Designing a nanobody against an archaeal DUF5678 protein

The target is a DUF5678 domain-containing protein, or possibly one domain of it, from unclassified Candidatus Bathyarchaeota: METEMVRSLARDSKWLTENYEKIQNSGNKVVVIKNEEVILETEDYEEMLALLEERNEDPAFLVIEVVPPKDAAFIL

The binder begins as this nanobody: QVQLVESGGGLVQPGGSLRLSCAASGFTISNARINWYRQVPGQGLEWVTSILGGDYTIYADSVKGRFTVSRDNPKSTVSLQMNSLKPEDTGVYYCMALIGLGGFSLHWGQGTQVTVSS

A model of the two together, with the target as the first chain:
């Protein structure tokens, strides 16, 4: 089962996994990945969703993750 | 071995309700992104809803206000409560998990048929 949406999610999830350490900073952040690039970092999901709507971005196509800071225990 | 198994589909009249379940095994669902898609025969997949990390939810406009997705971590299940069902909600409903940390993998369930017809 494959659509453009599923392909985008697969590509960007792989990119996030491979680049995880580069993305980790201070504090927990909600991070949005599109086309192998971080396009937003926000404090919470509500802010992220509001900004995506403003930008006319469809969250169904985007990888969205909470990324803990480097100094927190990392849990896989 | 990662598996997802959907259940709860069936035949229901317009205006009725169904509750779908996606039972997960082989991974921890607590922070995984779980997505629901549906497919009408002869058409592509349509995204319905996702439950994100932190249990935040997003919905397609066509189901917003009528469908509710939720996660039960002790039971390793994600549920899709479907209310005020319409004939256009008819299709095969699939759950899909993105399991990214430590290696990407994408896993689908087998699907469960939902038919809304009088």
């Amino acid at each position: 089962m494959e659509t453009e949406m599923v392909r985008s999610l697969a590509r960007d999830s792989k990119w996030l996994t491979e680049n995880y350490e580069k993305i980790q900073n201070s504090g927990n952040k909600v991070v949005v990945i599109k086309n192998e690039e971080v396009i937003l970092e926000t404090e919470d999901y509500e802010e992220m969703l509001a900004l995506l709507e403003e930008r006319n971005e469809d969250p169904a196509f985007l990888v969205i993750e909470v990324v803990p800071p480097k100094d927190a225990a990392f849990i896989l | 071995q990662v598996q997802l198994v959907e259940s709860g589909g069936g035949l229901v009249q317009p205006g009725g309700s169904l509750r779908l379940s996606c039972a997960a095994s082989g991974f921890t669902i607590s922070n995984a992104r779980i997505n629901w898609y549906r497919q009408v025969p002869g058409q592509g997949l349509e995204w319905v809803t996702s439950i994100l990390g932190g249990d935040y939810t997003i919905y397609a406009d066509s189901v917003k206000g009528r469908f509710t997705v939720s996660r039960d971590n002790p039971k390793s299940t994600v549920s899709l409560q479907m209310n005020s069902l319409k004939p256009e909600d008819t299709g095969v409903y699939y759950c899909m998990a993105l399991i990214g940390l430590g290696g990407f993998s994408l896993h689908w369930g087998q699907g469960t048929q939902v038919t809304v017809s009088s």

The site combines the target's helical stretch from Met5 to Tyr20, further helical residues including Tyr45, Leu49, Pro59 and Ala60, and a strand from Val63 to Val66, entered through loop residue Leu62. Numbering is sequential along each chain rather than following an antibody scheme. All structures here are predicted, and every verdict on binding is computed from them rather than measured. Each round mutates the current lead, the best nanobody so far.

Round 1. What happens on changing arginine 33 to tyrosine in CDR1?

Prediction: The mutation is expected to hurt. The binder's Arg33 hydrogen-bonds to the backbone of target Pro59 and Leu62, while the variant has no reliable pose. A rigid ring may be unable to reproduce those bonds. The starting design remains the lead.

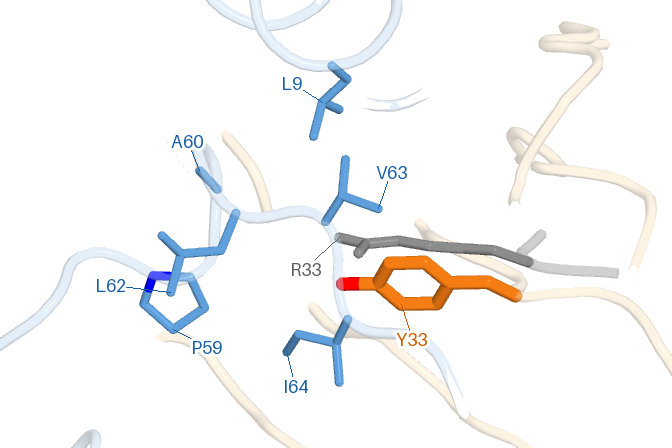
Arginine 33 to tyrosine near target Pro59 and Leu62, with the old side chain gray, the new one orange and target residues blue. Dashes in these pictures mark polar contacts in a single prediction; a bond that most other predictions lack is treated as absent in the text.

Round 2. What about leucine 52 to arginine in CDR2, with leucine 106 to phenylalanine in CDR3?

Prediction: This is a poorer predicted binder, and it is set aside. Leu52 packs against target Tyr45 and Ile64, and Leu106 grazes target Val6 and Ala10. The variant cannot be placed confidently. A charge on that hydrophobic patch could be costly, but either mutation may be responsible.

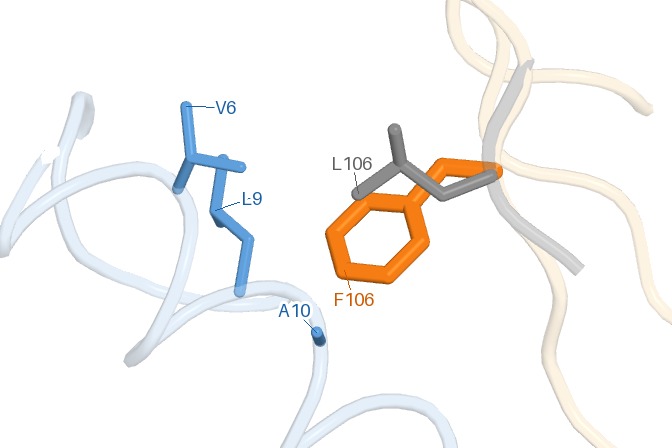
Leucine 106 to phenylalanine, laid onto the earlier pose beside target Val6, Leu9 and Ala10.

Round 3. How does glycine 103 to lysine in CDR3 fare?

Prediction: Predicted affinity is about the same, so the lead stands. Lys103 packs against target Thr17, which glycine only brushes. The binder's Phe104 gains target Leu16 and Thr17 but loses Ala10, suggesting that contacts are traded with little net benefit.

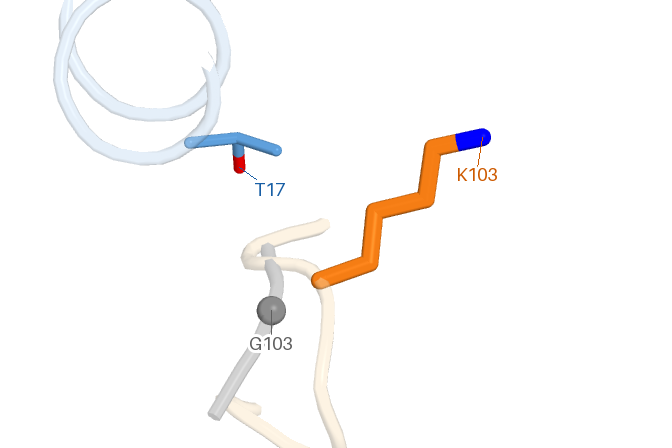
Glycine 103 to lysine by target Thr17, with the old binder laid onto the new pose.

Round 4. What follows from arginine 33 to isoleucine, with tyrosine 56 to glutamate in CDR2?

Prediction: The modelled interface deteriorates, and both are dropped. No dependable pose emerges. Isoleucine's side chain cannot hydrogen-bond to the target backbone, and glutamate removes a ring that rests on target Tyr45. Either loss could matter.

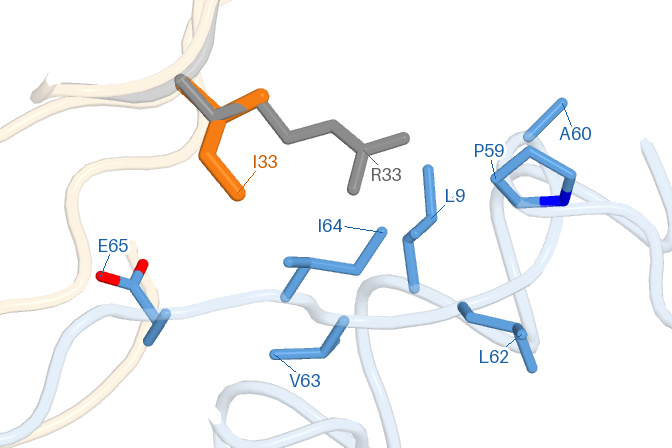
Arginine 33 to isoleucine, laid onto the earlier pose near target Pro59, Leu62 and Ile64.

Round 5. What does glycine 103 to tyrosine do?

Prediction: Binding is expected to change little, and the lead stays. Like glycine, Tyr103 only skims target Thr17. The binder's Leu101 and Phe104 pick up target Pro68 and Thr17 respectively, to no evident advantage.

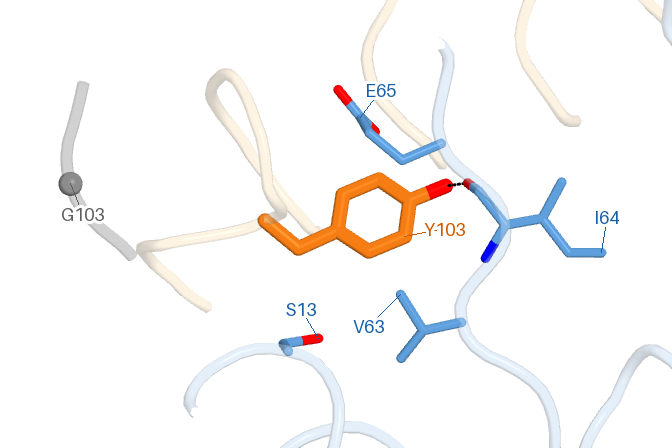
Glycine 103 to tyrosine near target Ser13, Val63 and Glu65, with the old binder laid onto the new pose.

Round 6. What about glycine 53 to alanine in CDR2, with glycine 100 to phenylalanine in CDR3?

Prediction: The modelled interface is about as good, and neither is kept. The glycines' backbone hydrogen bonds, to target Tyr45 and Thr17 respectively, give way to Ala53 packing on Tyr45 and Phe100 grazing target Tyr20. The pose shifts, and gains by the binder's Phe104 may offset the losses.

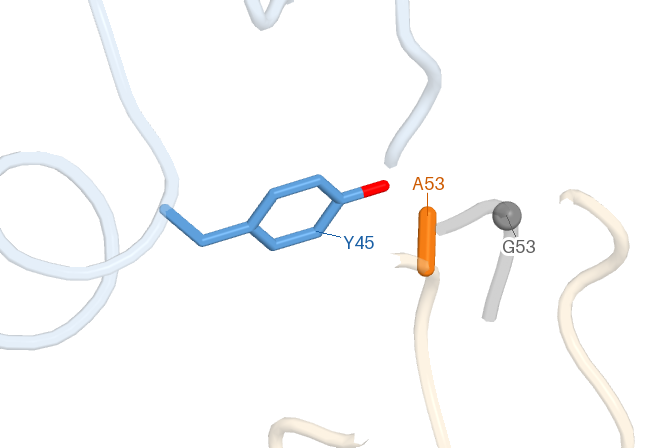
Glycine 53 to alanine beside target Tyr45.

Round 7. How do leucine 52 to threonine and tyrosine 56 to threonine fare together?

Prediction: The variant is predicted to bind worse and is discarded. Both original residues pack against target Tyr45, with Leu52 also reaching Ile64. Small, polar threonines probably cover this surface poorly, though the uncertain pose leaves that unconfirmed.

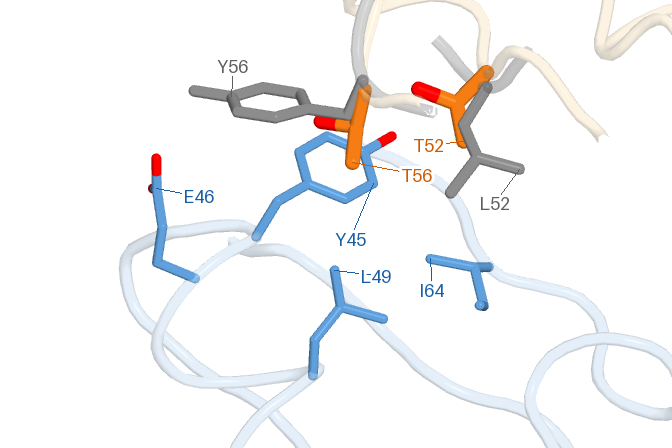
Leucine 52 to threonine and tyrosine 56 to threonine, laid onto the earlier pose near target Tyr45 and Ile64.

Round 8. What comes of arginine 33 to tryptophan, with leucine 106 to methionine?

Prediction: Predicted affinity is lower, so the lead is unchanged. Again there is no trustworthy pose. Tryptophan may be too bulky to bond to the target backbone as arginine does, but its effect cannot be separated from methionine's.

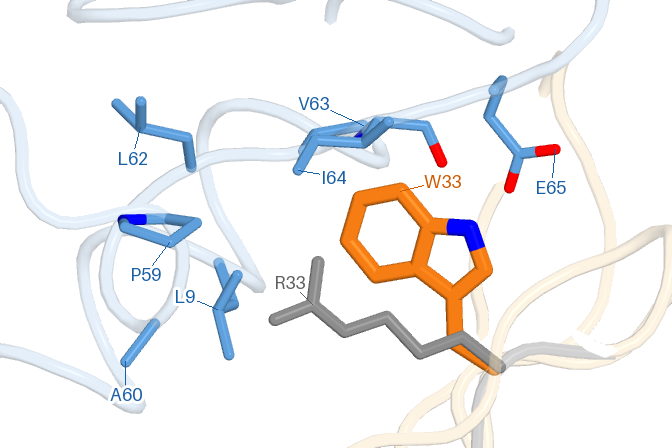
Arginine 33 to tryptophan, laid onto the earlier pose near target Pro59, Leu62 and Ile64.

Round 9. What does tyrosine 56 to tryptophan do?

Prediction: It makes little difference to predicted binding and is not adopted. The larger ring keeps target Tyr45 and reaches Glu46 and Leu49. The contacts do not explain why this wider coverage brings no gain.

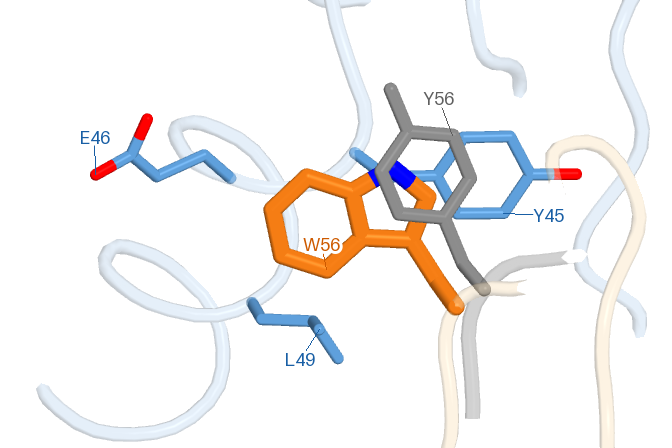
Tyrosine 56 to tryptophan beside target Tyr45, Glu46 and Leu49.

Round 10. What about glycine 100 to alanine, with phenylalanine 104 to leucine in CDR3?

Prediction: Predicted affinity holds level, and the lead remains. Ala100 loses glycine's bond to target Thr17, but the backbone of Leu104 forms one. Leucine keeps target Ser13 while giving up Ala10 and Lys14. The loop seems able to redistribute its contacts.

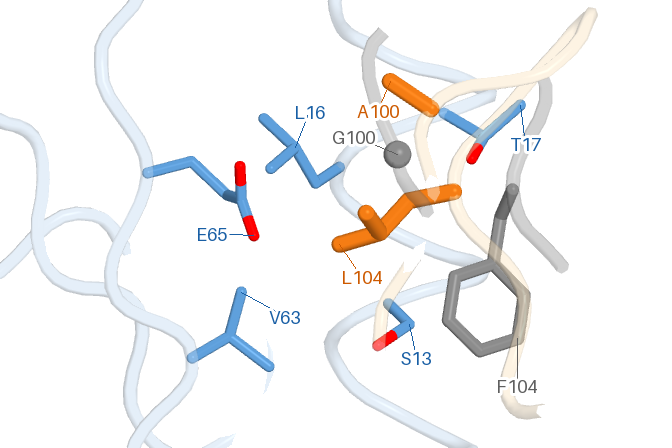
Glycine 100 to alanine and phenylalanine 104 to leucine near target Ser13 and Thr17, with the old binder laid onto the new pose.

Round 11. What happens on changing arginine 33 to glutamine?

Prediction: The modelled interface improves greatly, and this becomes the current lead. Backbone hydrogen bonds move from target Pro59 and Leu62 to Leu62 and Ile64. Glutamine's amide can both donate and accept, which plausibly suits an exposed strand edge. The pose shifts too: the binder's Trp47 trades target Met5 for Pro59, Leu98 trades Leu9 for Val63, and the Thr57 backbone bonds to Tyr45.

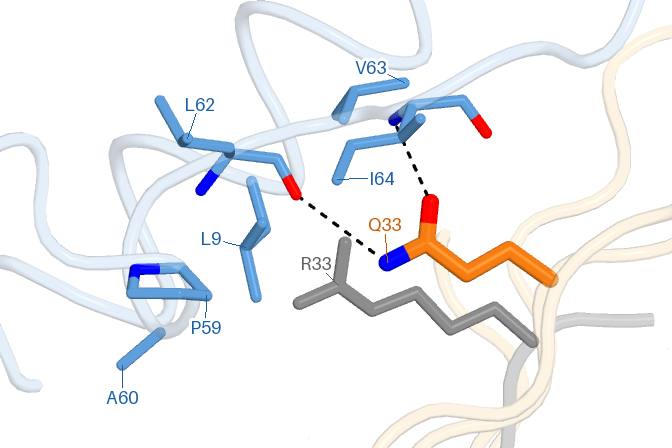
Arginine 33 to glutamine near target Pro59, Leu62 and Ile64.

Round 12. How does tyrosine 56 to phenylalanine fare, with leucine 98 to isoleucine in CDR3?

Prediction: The pair is expected to help, and both are carried forward. Phe56 keeps target Tyr45 and adds Val66, perhaps because a ring without a hydroxyl suits that nonpolar surface. Ile98 only brushes target Ser13 and Val63, where leucine packed on Val63. Neither mutation can be credited alone.

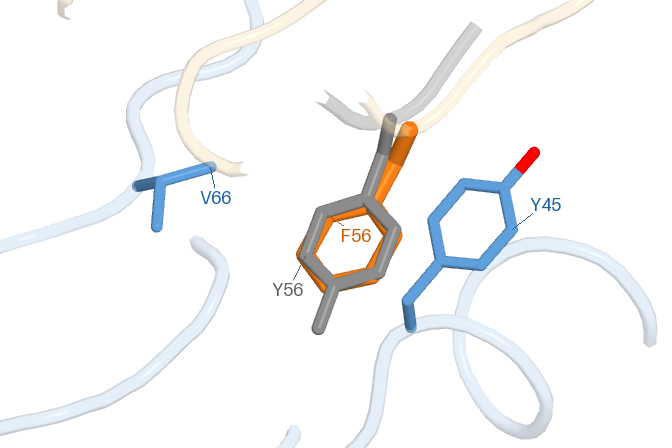
Tyrosine 56 to phenylalanine beside target Tyr45 and Val66.

Round 13. What follows from glycine 100 to arginine, with glycine 103 to tyrosine?

Prediction: This is a better predicted binder and takes over as lead. Gly100 has no steady contact by this stage, whereas Arg100 lightly touches target Thr17 and Tyr20. Tyr103 packs against Thr17, which glycine only grazes. That tyrosine was neutral in round 5, so the gain may reflect arginine, the pairing or the intervening mutations.

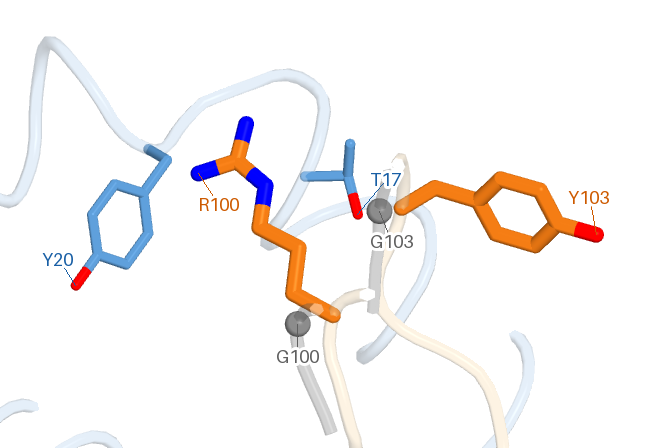
Glycine 100 to arginine and glycine 103 to tyrosine near target Thr17 and Tyr20.

Round 14. What about glutamine 33 to methionine, with glycine 53 to alanine?

Prediction: Predicted affinity is far lower, and neither is retained. Met33 merely brushes target Leu62 and Ile64, without glutamine's hydrogen bonds. Ala53 bonds through its backbone to target Tyr45, where glycine only grazed Val66. Losing the amide is the likelier cause, though the pair does not isolate it.

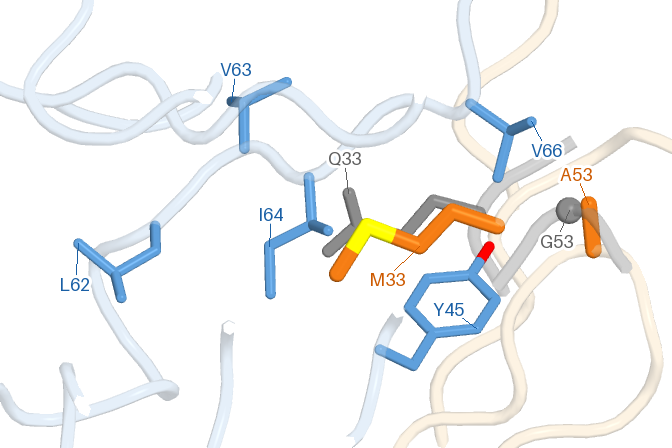
Glutamine 33 to methionine and glycine 53 to alanine near target Tyr45, Leu62 and Ile64.

Round 15. What does glutamine 33 to asparagine do?

Prediction: The variant is predicted to bind much worse, so glutamine stays. Asn33 keeps the backbone bond to target Ile64 but loses Leu62, and the binder's Leu52 moves from Ile64 to Tyr45. The shorter amide apparently cannot span the same stretch of backbone.

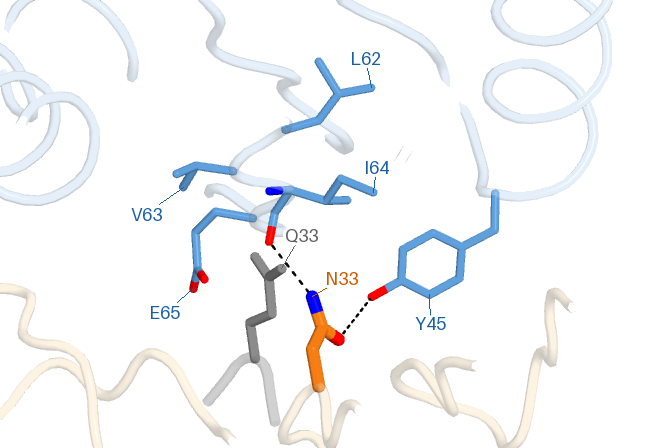
Glutamine 33 to asparagine beside target Leu62 and Ile64.

Round 16. How does arginine 100 to valine fare?

Prediction: The modelled interface deteriorates sharply, and arginine stays. Val100 makes fuller contact, packing on target Leu16, Thr17 and Tyr20 with a backbone bond to Thr17. However, the binder's Gln33 loses its bond to target Leu62, Tyr103 loses Thr17 and Phe104 loses Ser13. A snug local fit may come at the expense of more valuable contacts.

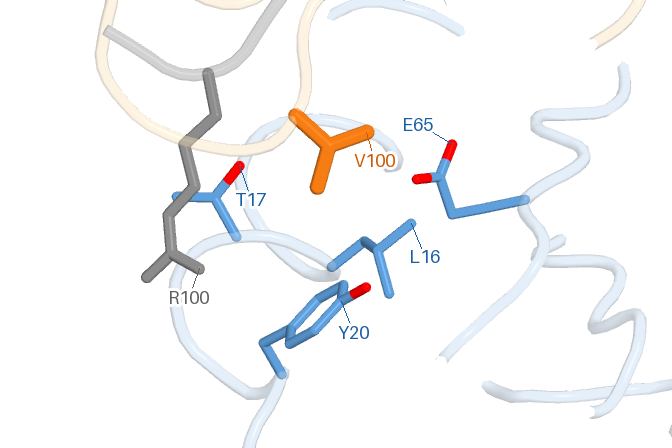
Arginine 100 to valine near target Leu16, Thr17 and Tyr20.

The best design comes from round 13 and carries Gln33, Phe56, Ile98, Arg100 and Tyr103. Its interface is confidently modelled, and it is predicted to bind far better than the start: QVQLVESGGGLVQPGGSLRLSCAASGFTISNAQINWYRQVPGQGLEWVTSILGGDFTIYADSVKGRFTVSRDNPKSTVSLQMNSLKPEDTGVYYCMAIIRLGYFSLHWGQGTQVTVSS

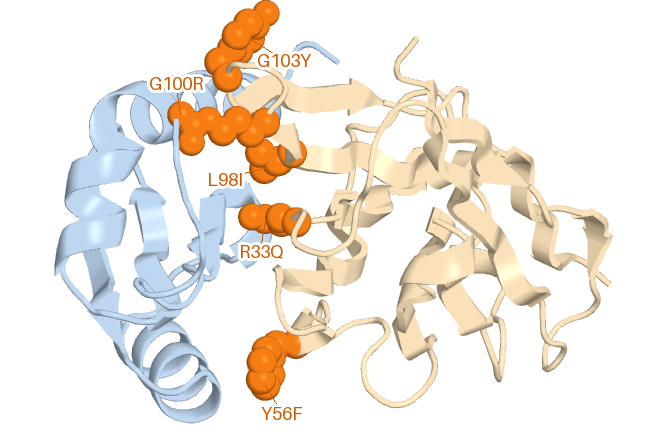
The final complex, with the target pale blue, the binder pale orange and side chains that differ from the start as orange spheres.

The predictions favor, above all, glutamine at binder position 33, bonding to the backbone of target Leu62 and Ile64. They also favor hydrophobic CDR2 side chains: Leu52 on target Ile64, Phe56 on Tyr45, and Ile58 on Leu49 and Pro59. In CDR3, they favor Arg100 alongside Tyr103, with Phe104 covering target Ser13, Leu16, Thr17 and Tyr20, and Leu106 on Leu9 and Ala10. The untested framework residues Tyr37, Leu45, Trp47 and Trp108 add nonpolar packing on target Met5, Val6, Pro59 and Ala60.

The predictions argue against shorter, aromatic or nonpolar replacements at binder position 33, valine at 100 and, on evidence from paired mutations only, charged or small polar residues at 52 and 56. Extra contact is not expected to pay when it disturbs the hydrogen bonds to the target's backbone at Leu62 and Ile64.